Target, protein translation factor SUI1 homolog from Archaea: MPEICPKCGLPKEICACDILDKEEVRKIKVYATKKRFRKLVTIIEGLDGERLEQTAKELKQKLACGGTVKDGVIILQGNHTQKMKAMLKAQNYPEESITVIYGLN

Starting antibody Fv, numbered sequentially along each chain: VH: QVQLVQSGAEVKKPGASVKVSCKASGYTLTGYAIHWVRQAPGQGLEWMGYIDDDYDILKYNEKFRGKATMTSDTSASTAYMELSSLRSDDTAVYYCARRKSYTSDLLYWGQGTTVTVSS VL: DIVMTQSPSTLSASVGDRVTITCKASQDISDFLAWYQQKPGKAPKLLISDANKLASGVPSRFSGSGSGTEFTLTISSLQPDDFATYFCQQSYSQSLTFGQGTKLEIK

The two are predicted to dock like this:
Amino acid sequence: MPEICPKCGLPKEICACDILDKEEVRKIKVYATKKRFRKLVTIIEGLDGERLEQTAKELKQKLACGGTVKDGVIILQGNHTQKMKAMLKAQNYPEESITVIYGLN
Amino acid sequence: QVQLVQSGAEVKKPGASVKVSCKASGYTLTGYAIHWVRQAPGQGLEWMGYIDDDYDILKYNEKFRGKATMTSDTSASTAYMELSSLRSDDTAVYYCARRKSYTSDLLYWGQGTTVTVSS
Amino acid sequence: DIVMTQSPSTLSASVGDRVTITCKASQDISDFLAWYQQKPGKAPKLLISDANKLASGVPSRFSGSGSGTEFTLTISSLQPDDFATYFCQQSYSQSLTFGQGTKLEIK
């Protein structure tokens, strides 16, 4: 039996809600850079409110690193770019929303 | 409303230095990087670098390393760019600019400061 | 550095024309591309972020498209206020770079 879209009531095979509602997929940008005193940090931009704090908590715990959180940005001590796409995917961020810039930015 | 107000035009001799200021109003300087961009007469835009005091990040376009020195005074909500050992080819308009948020591009621009270096 | 190359360098057009300006990146920059408009003696004005997202207050006749290495700015029906110089700019790298500019002139 066909699934019914809970939003519009049409069968999901013909439902256009995903297209018409235009979900805003927040773009997440991940890069490493140097602070003024040559320390490396990983910066994660584009996260939102409640997920921001939970994401930062999980990343700091799993990476065993320090970091700060402010205004949609997570800053982690060290260069963690190689692991970051996988770690963000594990926290249920869509892969298509994640851009990791490898190398120093 | 966010505004970036820059210091006035400067006329300098080769070998001198100049310090351009960029005062933020309508927000605190903290939490936002200030970018500097130059435009030589009749030429395009050239990114010089940015300073972000909150995250202790200072990044220069390597072309301007040693020529430009960017600083800030967060208590005065003012960013500065000093140009040293001025040459005639440093003649340009110098802009400060910043993002609206970390997820946007350069939305707020100062009015520009014309620096003229003539012998 | 990521080199941004605009074409054409100069474009002559009439009011009402549809115009297209292109920007090519020297490497894949995803969609981290902005467009700016600049009139003589004025600071640049942000038109488009993220390749296709119109900035607040920008007329809907402006649109952007592209991803990866090739991007376009389109003005669907040119108005007198649109004669200016246009710049693309990548923000994929924190070392920002601008295209060399496209001057849009009245024919």

Every structure and binding outcome here is computed, not measured.

## Step 1: VL Gln94

Suppose VL p.Gln94Lys is introduced into CDR-L3 of the starting design, our reference. What happens to binding?

Result: Predicted binding decreases. VL Gln94 hydrogen-bonds to target Lys29 and Tyr31, rests against Tyr31 and Asn105, and bonds to Asn105 through its backbone. The variant cannot be placed reliably on the target, so disruption of this network is only an inference.

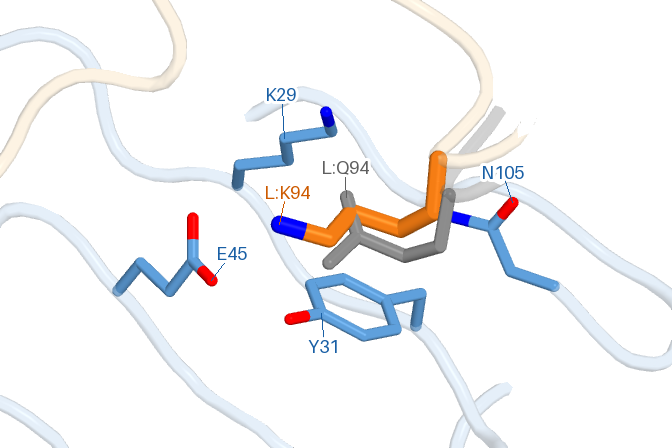
VL p.Gln94Lys near target Lys29, Tyr31 and Asn105, with the old side chain gray, the new one orange and target residues blue. Throughout, dashed lines are the polar contacts of just the one model drawn; the text goes by what most predictions agree on, which may be fewer bonds.

## Step 2: VL Gln94

How is binding affected by VL p.Gln94Leu?

Result: Very negatively, in the prediction. No dependable pose emerges, but leucine cannot make glutamine's side-chain hydrogen bonds, which suggests that this site prefers a polar group.

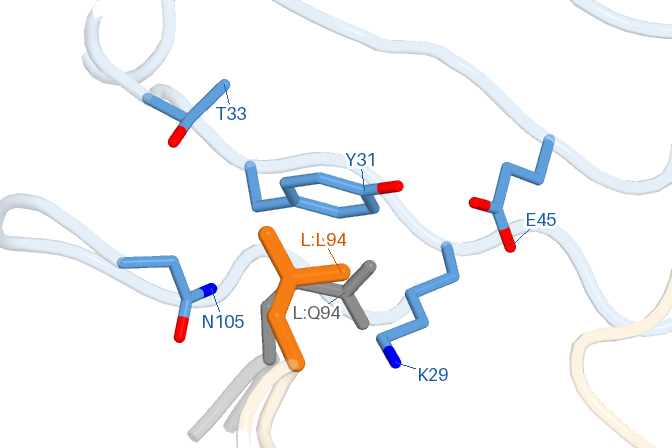
VL p.Gln94Leu near target Lys29, Tyr31 and Asn105.

## Step 3: VH Asp54 and VL Gln94

True or false: with VH p.Asp54Gly and VL p.Gln94Leu, the antibody no longer binds as well as the reference?

Result: True, it is predicted to bind far less well. Glycine removes the CDR-H2 carboxylate that pairs with target Lys70. The pose is uncertain, and the leucine is already very costly alone, so glycine's share is unknown.

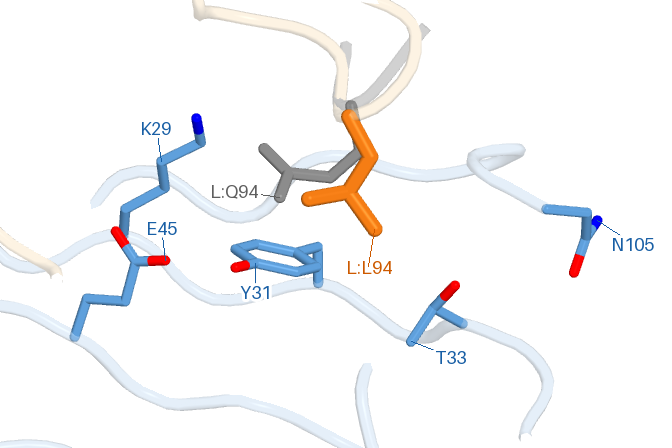
VL p.Gln94Leu beside target Lys29, Tyr31 and Asn105.

## Step 4: VL Ser91 and Gln94

Do VL p.Ser91Tyr and p.Gln94Ile leave affinity intact?

Result: No, predicted affinity drops sharply. VL Ser91 bonds to target Lys29 through its backbone. Tyrosine may crowd that contact, while isoleucine lacks glutamine's polar tip. With no trustworthy pose, both explanations are tentative.

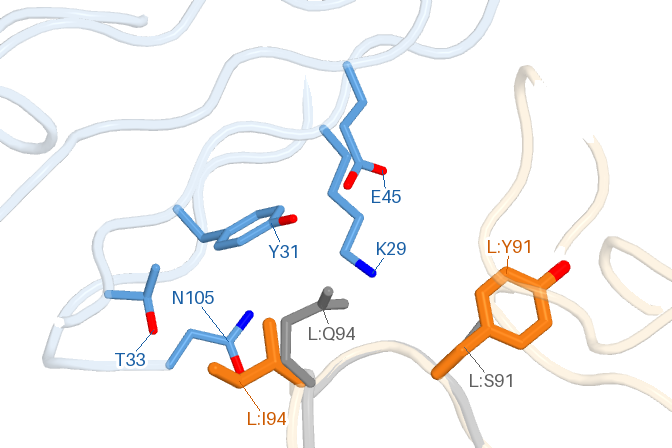
VL p.Ser91Tyr and p.Gln94Ile, laid onto the reference pose, near target Lys29, Tyr31 and Asn105.

## Step 5: VH Tyr102 and VL Ser95

Is the interaction likely to be reinforced by VH p.Tyr102Arg and VL p.Ser95Asp?

Result: No, it is predicted to be undermined. VH Tyr102, in CDR-H3, only grazes target Glu45 and Asp71, as VL Ser95 does target Asn105. Both changes add charge, but these faint contacts do not explain the loss, and the new pose is unresolved.

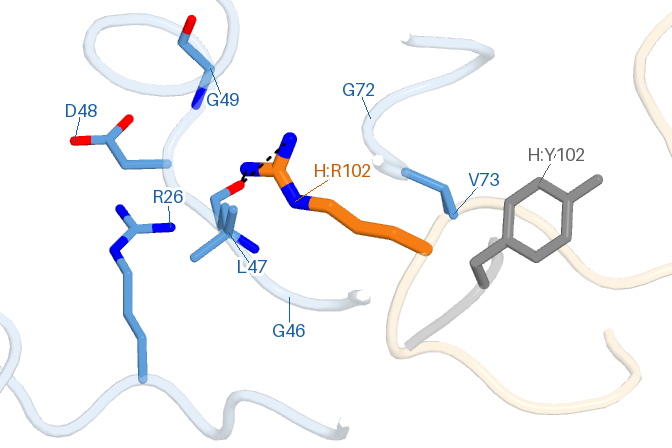
VH p.Tyr102Arg near target Arg26, Asp48 and Gly72.

## Step 6: VH Asp53 and Asp56

How does the variant with VH p.Asp53Trp and p.Asp56Glu stack up against the reference?

Result: Behind it in predicted binding. Both CDR-H2 aspartates form salt bridges with target Arg36, and VH Asp56 also pairs with its backbone. Tryptophan replaces one charge with bulk and glutamate extends the other, possibly spoiling the fit, though no reliable pose confirms this.

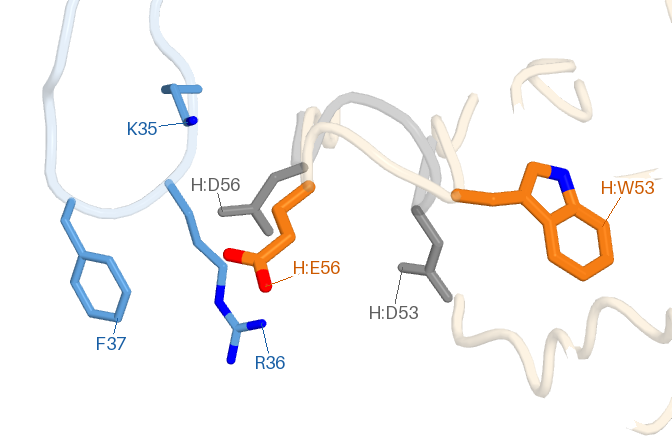
VH p.Asp53Trp and p.Asp56Glu near target Lys35, Arg36 and Phe37.

## Step 7: VH Asp54 and Tyr102

Suppose VH p.Asp54Trp and p.Tyr102Leu are introduced. What happens to binding?

Result: Predicted binding stays put, and the starting design remains the reference. Tryptophan trades the salt bridge with target Lys70 for packing against it, which may compensate. Leucine stays peripheral, brushing target Arg26, Asp71 and Gly72.

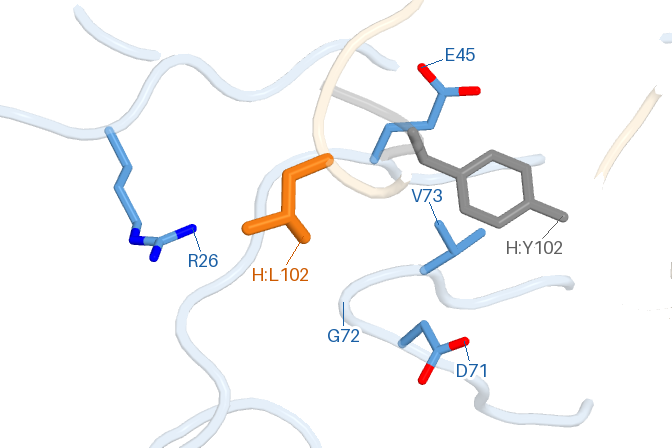
VH p.Tyr102Leu near target Arg26, Asp71 and Gly72.

## Step 8: VH Tyr55

How is binding affected by VH p.Tyr55Glu in CDR-H2?

Result: Positively, in the prediction, and this variant becomes the reference. Tyrosine bonds to the backbone of target Lys70 and lies against Ile75. Glutamate keeps the Ile75 contact, packs against Lys70, forms salt bridges with target Lys35 and Lys70, and bonds to Lys35 through its backbone. An acid between two lysines plausibly explains the gain.

Nearby, VH Asp52 gains a salt bridge to target Lys70, and VH Tyr32 and Asp56 meet target Asp71 and Phe37, respectively. The improvement comes despite lost hydrogen bonds from VL Ser93 to target Asn105 and from VL Gln94 to target Lys29 and Tyr31.

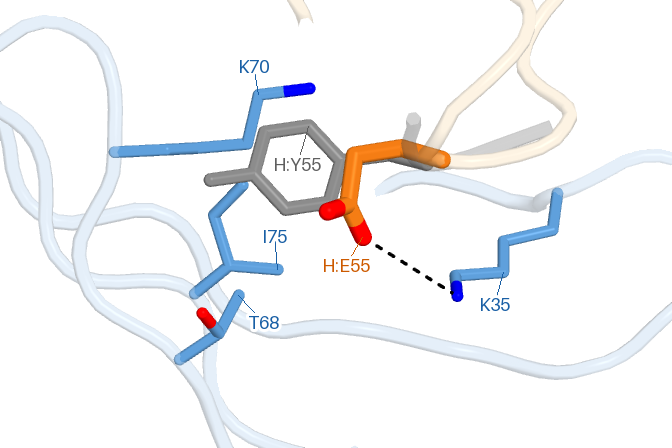
VH p.Tyr55Glu near target Lys35, Lys70 and Ile75, with the old binder laid onto the new pose.

## Step 9: VL Gln94

True or false: with VL p.Gln94Lys, the antibody no longer binds as well as the new reference?

Result: True, predicted binding is far weaker. VL Gln94 now hydrogen-bonds to target Thr33 and Asn105 and rests against Tyr31. Lysine's side chain can donate hydrogen bonds but cannot accept them, so it may fit this arrangement poorly. Its pose is unresolved.

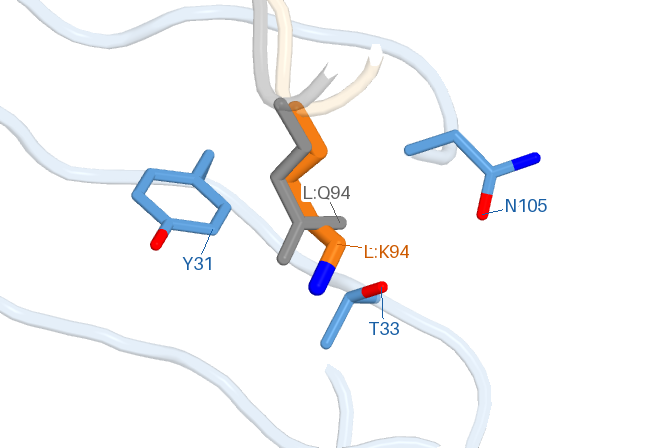
VL p.Gln94Lys near target Tyr31, Thr33 and Asn105.

## Step 10: VH Asp52 and Leu58

Do VH p.Asp52Leu and p.Leu58Ile in CDR-H2 leave affinity intact?

Result: No, predicted affinity actually increases, and both changes join the reference. VH Leu52 gives up the salt bridge to target Lys70 and only skims Asp71 and Ile75, while VH Ile58 preserves packing against target Arg36.

In CDR-H1, the backbones of VH Gly31 and Ala33 gain hydrogen bonds to target Asp71, although the VH Tyr32 and Asp56 packing gained in step 8 disappears. Removing an acid near target Asp71 may let the loop settle there, but neither change is tested alone.

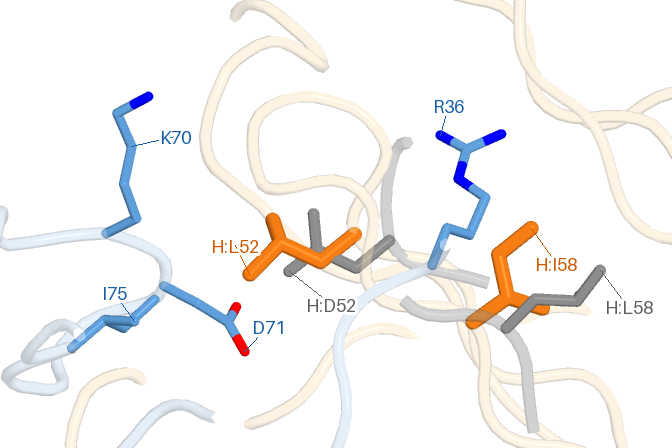
VH p.Asp52Leu and p.Leu58Ile near target Arg36, Lys70, Asp71 and Ile75.

## Step 11: VH Tyr32

Is the interaction likely to be reinforced by VH p.Tyr32Arg in CDR-H1?

Result: No, it is predicted to be severely undermined. Tyrosine makes only slight contact with target Asp71. Arginine offers a complementary charge, yet yields no reliable pose. It may disturb the backbone bonds made by its neighbours, VH Gly31 and Ala33.

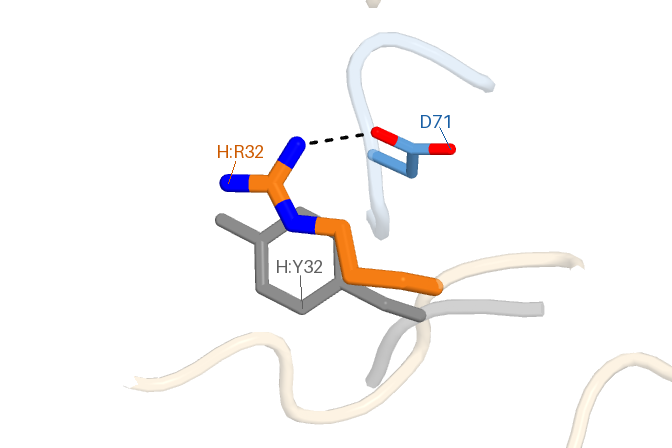
VH p.Tyr32Arg near target Asp71.

## Step 12: VL Gln94 and Ser95

How does the variant with VL p.Gln94Lys and p.Ser95Pro stack up against the reference?

Result: Ahead of it in predicted binding, and both changes are carried forward. VL Lys94 hydrogen-bonds to target Tyr31 instead of Thr33, still packs against Asn105, and keeps its own backbone bond to that residue. Neither serine nor proline at VL 95 makes lasting target contact. Since lysine alone is unfavorable in steps 1 and 9, proline may shape the loop to accommodate it, although the VH background also differs.

Elsewhere, VH Asp54 gains packing against target Lys70. VH Asp53 and Ile58 lose their contacts with target Arg36, and VH Tyr102 loses a backbone bond to target Gly46.

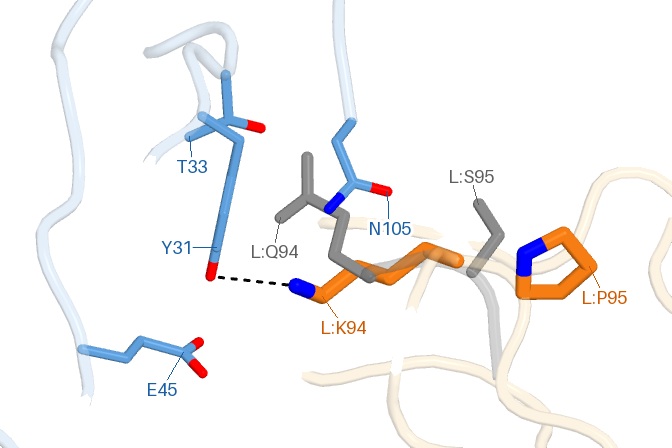
VL p.Gln94Lys and p.Ser95Pro near target Tyr31, Thr33 and Asn105.

## Step 13: VH Gly31 and Ser104

Suppose VH p.Gly31Asp and p.Ser104Leu are introduced. What happens to binding?

Result: Predicted binding decreases. VH Asp31 keeps the backbone bond to target Asp71 and adds a salt bridge to Lys70. In CDR-H3, leucine packs against target Glu45, which serine hardly reaches. Despite these and other gains, VH Glu55 loses its salt bridge to target Lys70 and its Ile75 packing. The two acids may compete for one lysine, though leucine could also be responsible.

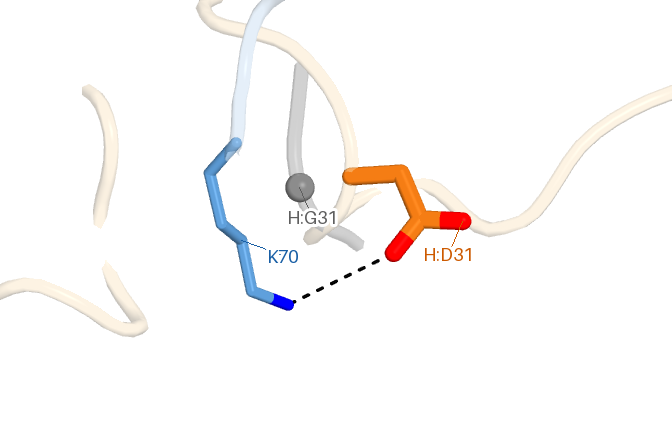
VH p.Gly31Asp near target Lys70.

## Step 14: VL Leu96

How is binding affected by VL p.Leu96Tyr in CDR-L3?

Result: It isn't, really, according to the prediction, so the reference stands. Leucine has no consistent target contact, and the larger tyrosine only brushes target Lys29, Tyr31 and Glu45. A new hydrogen bond from VH Lys59 to target Thr33 may offset packing lost by VH Asp54 and Asp56.

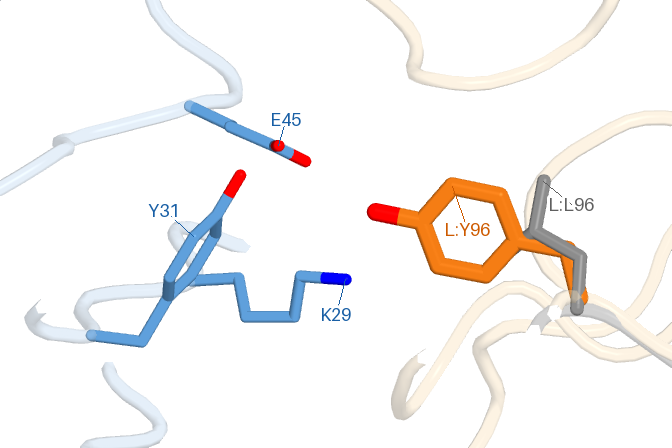
VL p.Leu96Tyr near target Lys29, Tyr31 and Glu45.

## Step 15: VH Tyr32 and Ser101

True or false: with VH p.Tyr32Arg and p.Ser101Gly, the antibody no longer binds as well as the reference?

Result: True, it is predicted to bind far less well. Arginine lies against target Asp71 without forming a salt bridge, and glycine in CDR-H3, like serine, only skims that target loop. The pose shifts, and VH Asp54 loses its packing against target Lys70. Step 11 makes arginine the likelier cause.

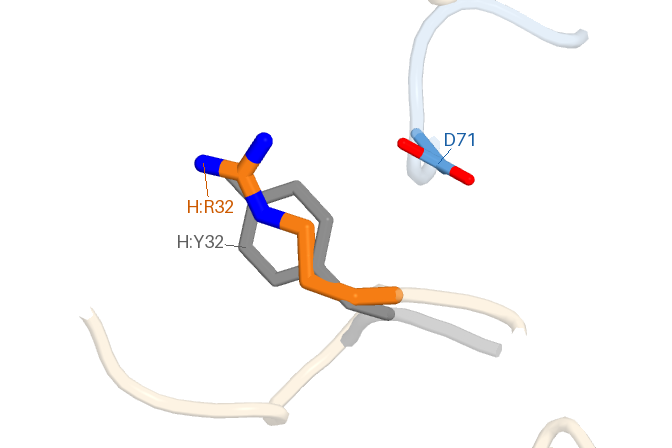
VH p.Tyr32Arg beside target Asp71.

## Step 16: VH Tyr102

Does VH p.Tyr102Glu leave affinity intact?

Result: Yes, predicted affinity is about the same, and the change is not kept. Glutamate retains tyrosine's packing against target Asp48 and bonds to Arg26 through its backbone. VH Asp53 regains its salt bridge to target Arg36 while VH Arg99 loses its own to target Glu45, perhaps an even trade.

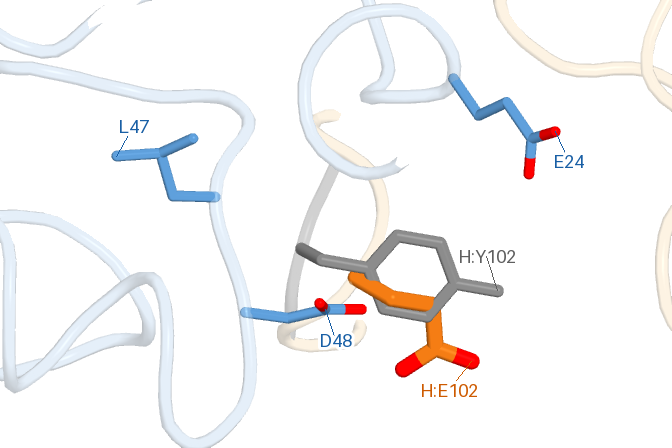
VH p.Tyr102Glu near target Glu24, Leu47 and Asp48.

## Step 17: VH Asp53

Is the interaction likely to be reinforced by VH p.Asp53Glu?

Result: No, it is predicted to stay much as it is, and the reference stands. Aspartate has no stable target contact here, whereas the longer glutamate forms a salt bridge with target Arg36. VH Glu55 loses its backbone bond to target Lys35, which may cancel the benefit.

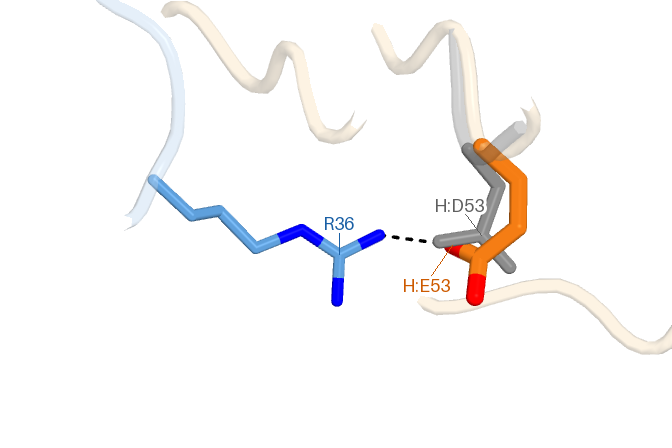
VH p.Asp53Glu near target Arg36.

## What the predictions favor

The best design carries VH p.Asp52Leu, p.Tyr55Glu and p.Leu58Ile with VL p.Gln94Lys and p.Ser95Pro. Its predicted binding is far better than the starting design's, and its interface is modelled with moderate confidence.

Final design: VH: QVQLVQSGAEVKKPGASVKVSCKASGYTLTGYAIHWVRQAPGQGLEWMGYILDDEDIIKYNEKFRGKATMTSDTSASTAYMELSSLRSDDTAVYYCARRKSYTSDLLYWGQGTTVTVSS VL: DIVMTQSPSTLSASVGDRVTITCKASQDISDFLAWYQQKPGKAPKLLISDANKLASGVPSRFSGSGSGTEFTLTISSLQPDDFATYFCQQSYSKPLTFGQGTKLEIK

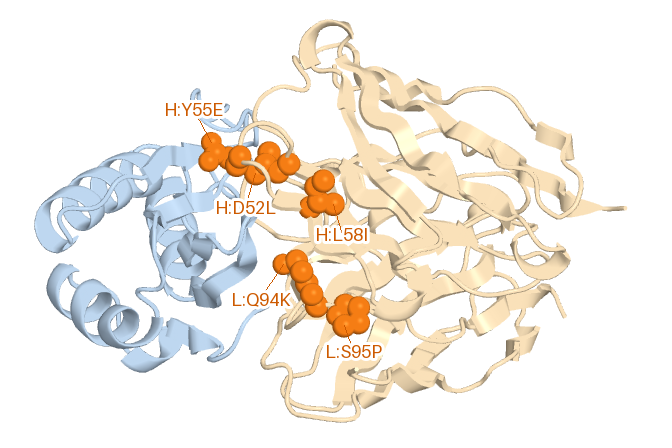
The final complex, with the target pale blue, the binder pale orange and side chains that differ from the start as orange spheres.

The predictions favor acids at VH 54, 55 and 56 facing target Lys35, Arg36 and Lys70. The clearest evidence is for VH Glu55, while VH 54 also tolerates tryptophan in a paired change. Target Asp71 is held by the backbones of VH Gly31 and Ala33 and by VH Arg99, which also pairs with target Glu45. Nearby, nonpolar VH Leu52 is favored together with Ile58.

In VL, Asp31 pairs with target Lys27, and the aromatic Phe32 and Tyr92 cover target Lys29, Thr99 and Ile101, though these binder positions are never varied. Facing target Tyr31 and Asn105, VL 94 does best with a polar side chain: glutamine, or lysine accompanied by Pro95.

The predictions argue against leucine and probably isoleucine at VL 94, lysine there without the proline, arginine at VH 32, and the combination of VH Trp53 and Glu56. Extra salt bridges bring no predicted benefit in the variants where VH Glu55 loses contacts, so preserve its hold on the two target lysines.